A binder for this site has to cover hydrophobic side chains that lie close to acidic ones, without burying a charge that has no partner. The target is a DUF6881 domain-containing protein from Pseudomonadota, possibly just one domain of it, and the binder is a nanobody.

Target: MNFIRVNWKHDLPSEPTTIYSEVDDSGWELRKVEVFANGAMGYASKLKSAGGTGLSKEPLPSLNEIAIDPQFDPVVISPDDFERIWKTAAS

Starting nanobody: QVKLEESGGGLVQAGGSLRLSCAASGRGLSSLNFGWFRQTPGKERELVAAINWTGSSTHYADSVKGRFTISRDNAKSTVYLQMNSLKPEDTAVYYCAASYILRASEYWGPGTQVTVSS

Numbering is sequential along each chain, with no antibody scheme. All structures and binding effects here are computed predictions, not laboratory measurements.

The nanobody starts with CDR3 covering much of the site, its L102 resting on the target's V6, I19, L60 and I66, while CDR1 and CDR2 add contacts nearby. Each design is made from the best design so far and compared with it.

The first design combines G to Y at position 28, Y to W at position 100 and R to E at position 103, and is predicted to be strongly deleterious. No reliable binding pose emerges. In CDR3, R103 forms salt bridges with the target's E15 and E34, so a glutamate there would plausibly be repelled. The added bulk at positions 28 and 100 could also contribute.

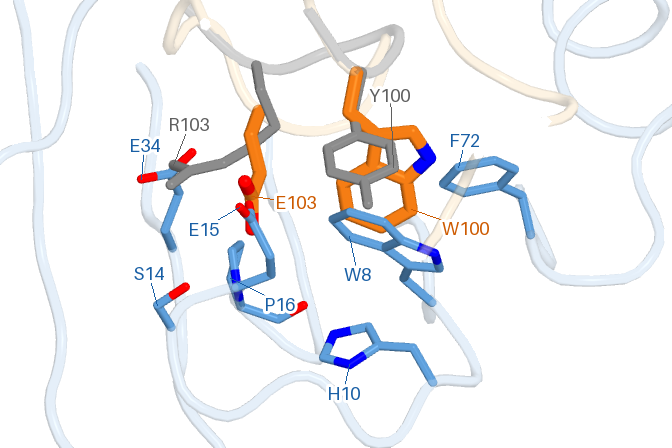
R to E at position 103 and Y to W at position 100, laid onto the earlier pose near target W8, E15 and E34, with old side chains gray, new ones orange and target residues blue. In every panel, a dashed line is a polar contact in that particular model; the text goes by what most predictions agree on, which may be fewer bonds.

Combining S to G at position 30, Y to F at position 100 and L to H at position 102 is predicted to be strongly deleterious, again with no dependable pose. Histidine brings polar nitrogens into leucine's hydrophobic surroundings, making it a suspect, though the three substitutions cannot be separated.

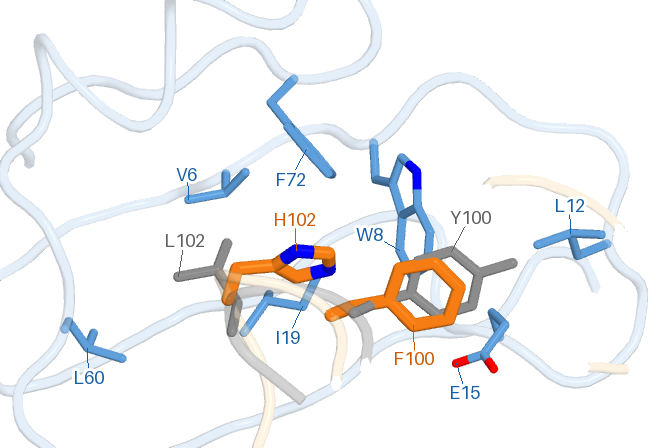
L to H at position 102 and Y to F at position 100, with target V6, W8, I19 and L60.

R to K at position 27 is predicted to be neutral. Like arginine, lysine in this CDR1 position lies against the target's D11 and L12 and forms a salt bridge with D11. Either long, positive side chain seems to serve, and R27 stays.

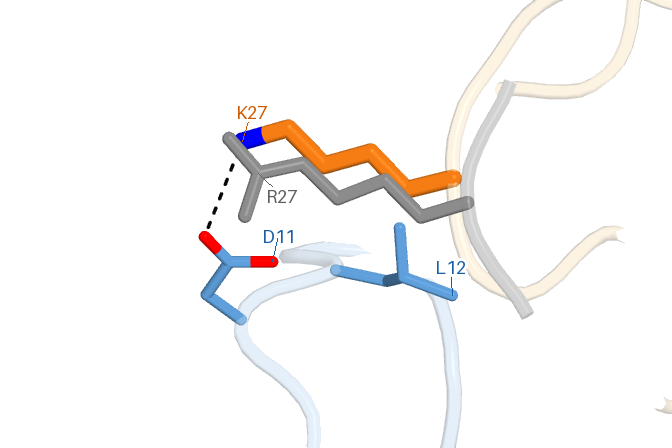
R to K at position 27, with target D11 and L12.

For R to N at position 103, the predicted effect is deleterious, and the pose becomes uncertain. Besides pairing with the two glutamates, arginine rests against the target's W8 and P16. Asparagine is short and uncharged, so it probably cannot do either job well.

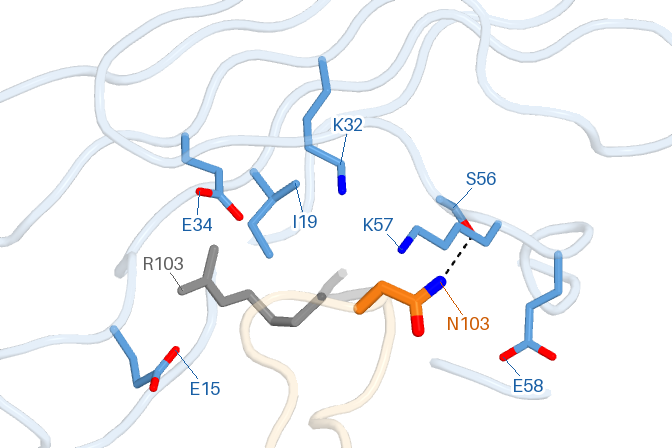
R to N at position 103, with target E15, K32 and E34.

Together, G to S at position 28, Y to H at position 100 and I to R at position 101 are predicted to be strongly deleterious. The binder has no convincing placement. Y100 normally covers the target's W8, L12 and E15, and I101 meets its I66 and F72. A smaller, more polar ring and a new charge could each disturb that packing.

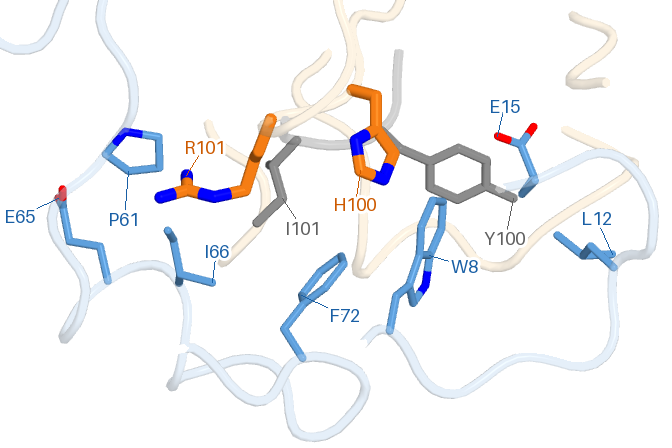
I to R at position 101 and Y to H at position 100, with target W8, L12, I66 and F72.

A design with S to N at position 30, I to Q at position 101 and Y to W at position 107 is predicted to be deleterious. Tryptophan lacks the hydroxyl that presumably makes Y107's hydrogen bond to target E15, and glutamine is more polar than isoleucine. Without a trustworthy pose, the cause remains open.

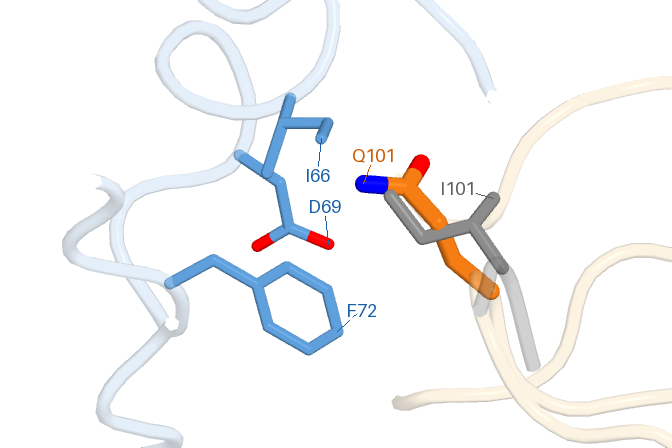
I to Q at position 101, with target I66, D69 and F72.

On its own, L to T at position 102 is predicted to be strongly deleterious, leaving no well-defined complex. Threonine is shorter and carries a hydroxyl, so it likely underfills the hydrophobic pocket formed by the target's V6, I19, L60 and I66.

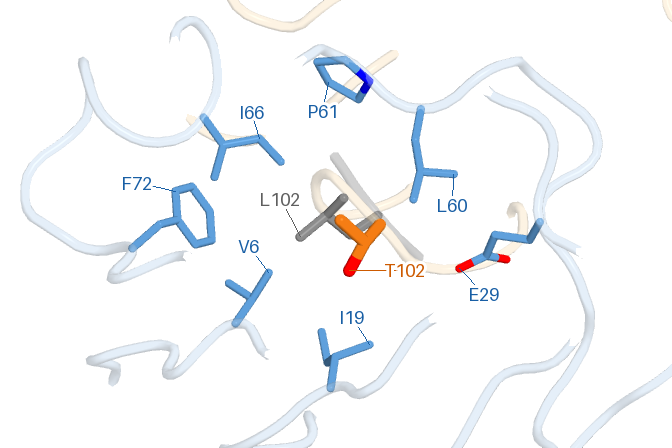
L to T at position 102, with target V6, I19, L60 and I66.

L to F at position 102 is predicted to be beneficial. Phenylalanine keeps the contacts with target V6, I19 and I66 and the backbone hydrogen bond to K32, while exchanging L60 for F72. A larger nonpolar group may fill the pocket more fully. Other contacts shift too: binder W53 takes over from S31 at target D69 and F72, and binder E106 gains a salt bridge with target K57. This becomes the best design so far.

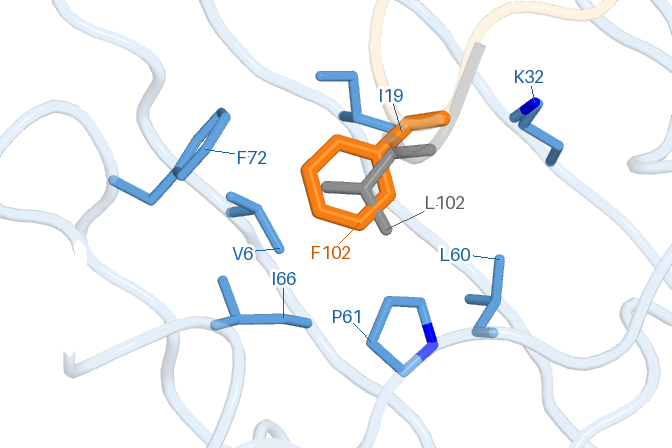
L to F at position 102, with target V6, I19, I66 and F72.

With F102 in place, I to Q at position 101 is predicted to be strongly deleterious. Isoleucine touches the target's F72 here, and with glutamine no credible pose is found. Perhaps the amide cannot reach a hydrogen-bond partner in this arrangement.

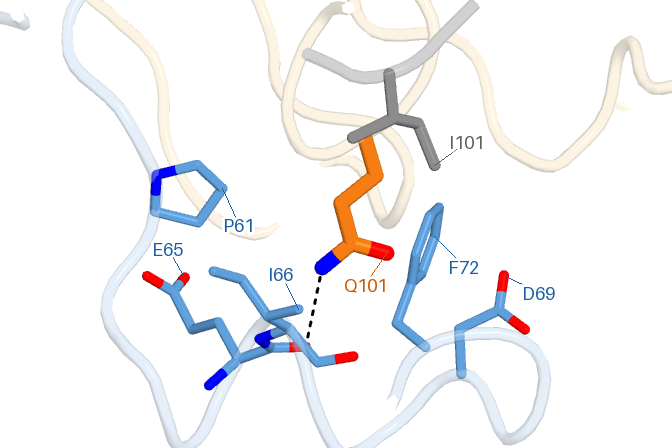
I to Q at position 101, with target I66, D69 and F72.

Next come S to K at position 99, I to Q at position 101 and F to L at position 102, a combination predicted to be strongly beneficial. Q101 hydrogen-bonds to the backbone of target I66 while packing against I66 and F72. L102 occupies its pocket again, and binder S31 recovers its bond to target D69. Neither serine nor lysine at position 99 makes a lasting target contact.

Glutamine has appeared in two unfavorable designs, one of them with L102, so its value seems to depend on the rest of the binder. K99 might influence the loop's shape, but nothing isolates its effect. All three substitutions carry forward in the best design so far.

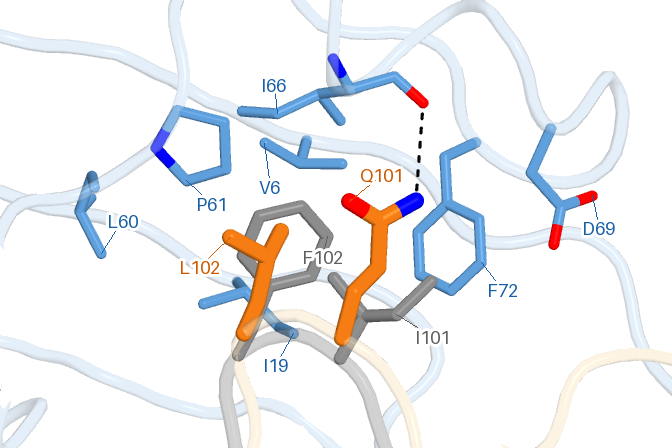
F to L at position 102 and I to Q at position 101, with target V6, I19, I66 and F72.

A to V at position 104 is predicted to be neutral. Both side chains rest against the target's loop residue G54, and valine's extra carbons find nothing new. Alanine is kept.

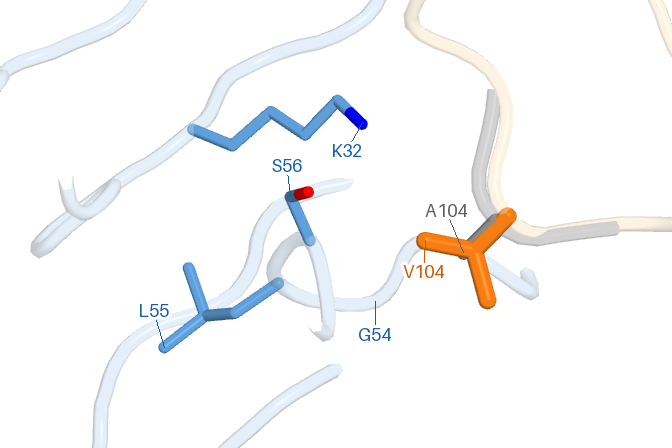
A to V at position 104, with target G54 and L55.

The prediction for Q to L at position 101 is strongly deleterious. Leucine still packs against target I66 and F72 but cannot hydrogen-bond to the I66 backbone. The contacts of binder S31 with target D69 and binder W53 with target I68 also disappear. In this background, glutamine's amide appears to help hold the binder against that side of the site.

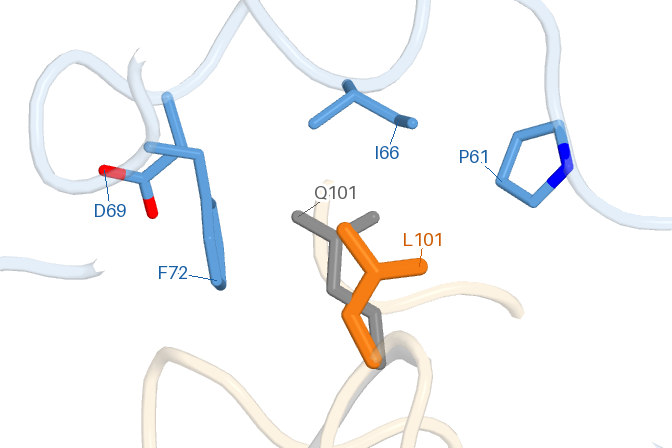
Q to L at position 101, with target I66, D69 and F72.

W to S at position 53, in CDR2, is predicted to be beneficial. Tryptophan lies against the target's I68 and D69, whereas serine hydrogen-bonds to D69. Binder T54 now meets I68, and L102 regains target L60. A small hydroxyl may suit the aspartate better and let neighboring residues settle closer. S53 joins the best design so far.

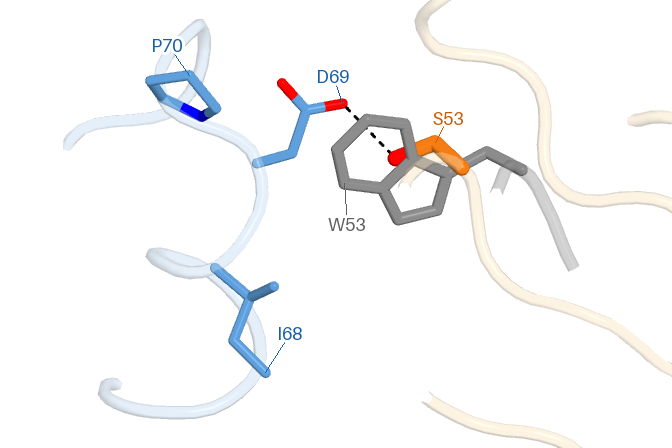
W to S at position 53, with target I68, D69 and P70.

Making S to Y at position 31, T to L at position 54 and Y to K at position 107 together is predicted to be strongly deleterious. Y31 reaches the target's H10, D11, L12 and Q71 and hydrogen-bonds to D11, but serine's bond to D69 is gone, as is binder R27's salt bridge with D11. Binder L54 touches target P70 instead of I68, K107 finds no steady partner, and L102 loses target L60. The new contacts apparently fail to repay those displaced, though no single substitution can be blamed.

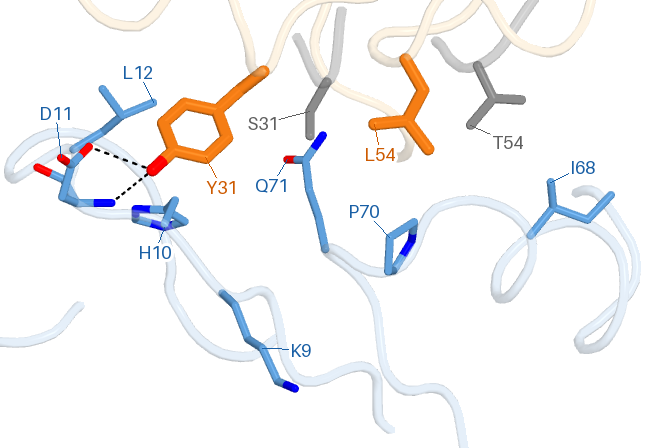
S to Y at position 31 and T to L at position 54, with target D11, L12, I68, P70 and Q71.

S to E at position 56 of the binder is predicted to be deleterious. Either residue only grazes target I68, so the contacts do not explain the result. Adding negative charge near an acidic target is one possible cost.

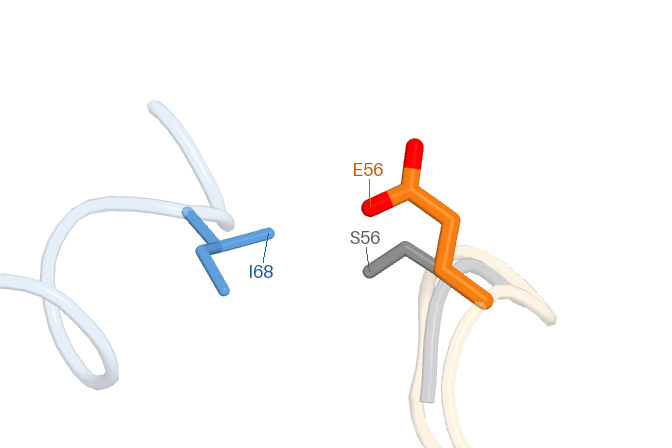
S to E at position 56, with target I68.

Y to W at position 107 comes out as neutral in the prediction. In this background both rings merely brush target E15, and a new hydrogen bond from binder Q1 to E15 brings no evident advantage. Y107 stays.

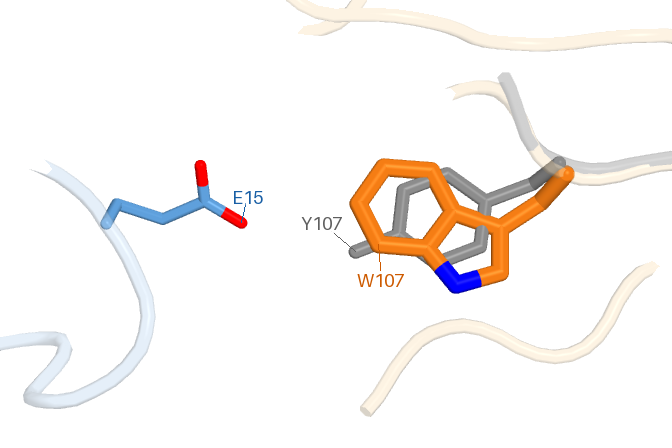
Y to W at position 107, with target E15.

The combination of G to M at position 28, Y to L at position 100 and L to Y at position 102 is predicted to be strongly deleterious, and no reliable pose remains. It removes the ring covering target W8, puts a hydroxyl into the hydrophobic pocket and adds bulk to CDR1. Any of these could be responsible.

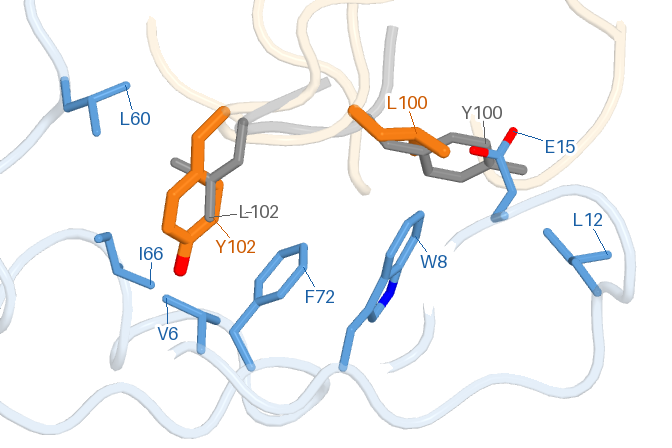
L to Y at position 102 and Y to L at position 100, with target V6, W8, L12 and I66.

The best design overall carries W to S at position 53, S to K at position 99 and I to Q at position 101. It is predicted to be a large improvement on the start, with a confidently modelled interface.

Final nanobody: QVKLEESGGGLVQAGGSLRLSCAASGRGLSSLNFGWFRQTPGKERELVAAINSTGSSTHYADSVKGRFTISRDNAKSTVYLQMNSLKPEDTAVYYCAAKYQLRASEYWGPGTQVTVSS

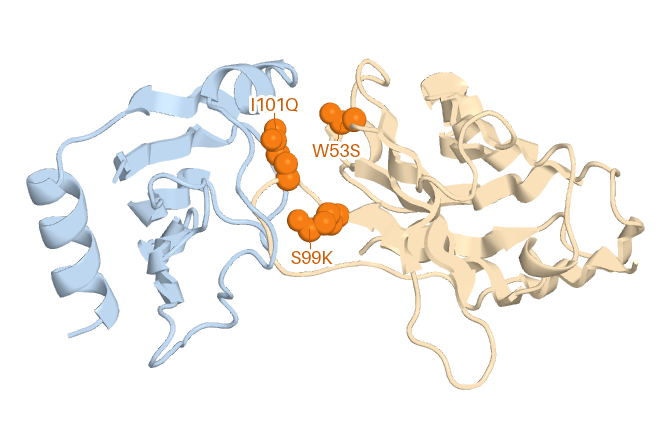
The final complex, with the target pale blue, the binder pale orange and side chains that differ from the start as orange spheres.

For this target, the predictions favor a CDR3 with a nonpolar side chain at position 102, in the pocket of target V6, I19, L60 and I66. Leucine serves in the final design, and phenylalanine suits the starting one. Position 103 favors arginine, reaching target E15 and E34. Position 101 favors glutamine bonded to the target's I66 backbone, though only in the designs with both K99 and L102. Tyrosine at position 100 is worth keeping over target W8 and L12, with the caveat that it is never replaced alone.

Around that core, the predictions favor a positive residue at position 27 for target D11 and small hydrogen-bonding residues at positions 31 and 53 for target D69. They argue against polar side chains at position 102, removing the positive charge at 103 and placing glutamate at binder position 56, while extra bulk at 104 or 107 offers no predicted gain.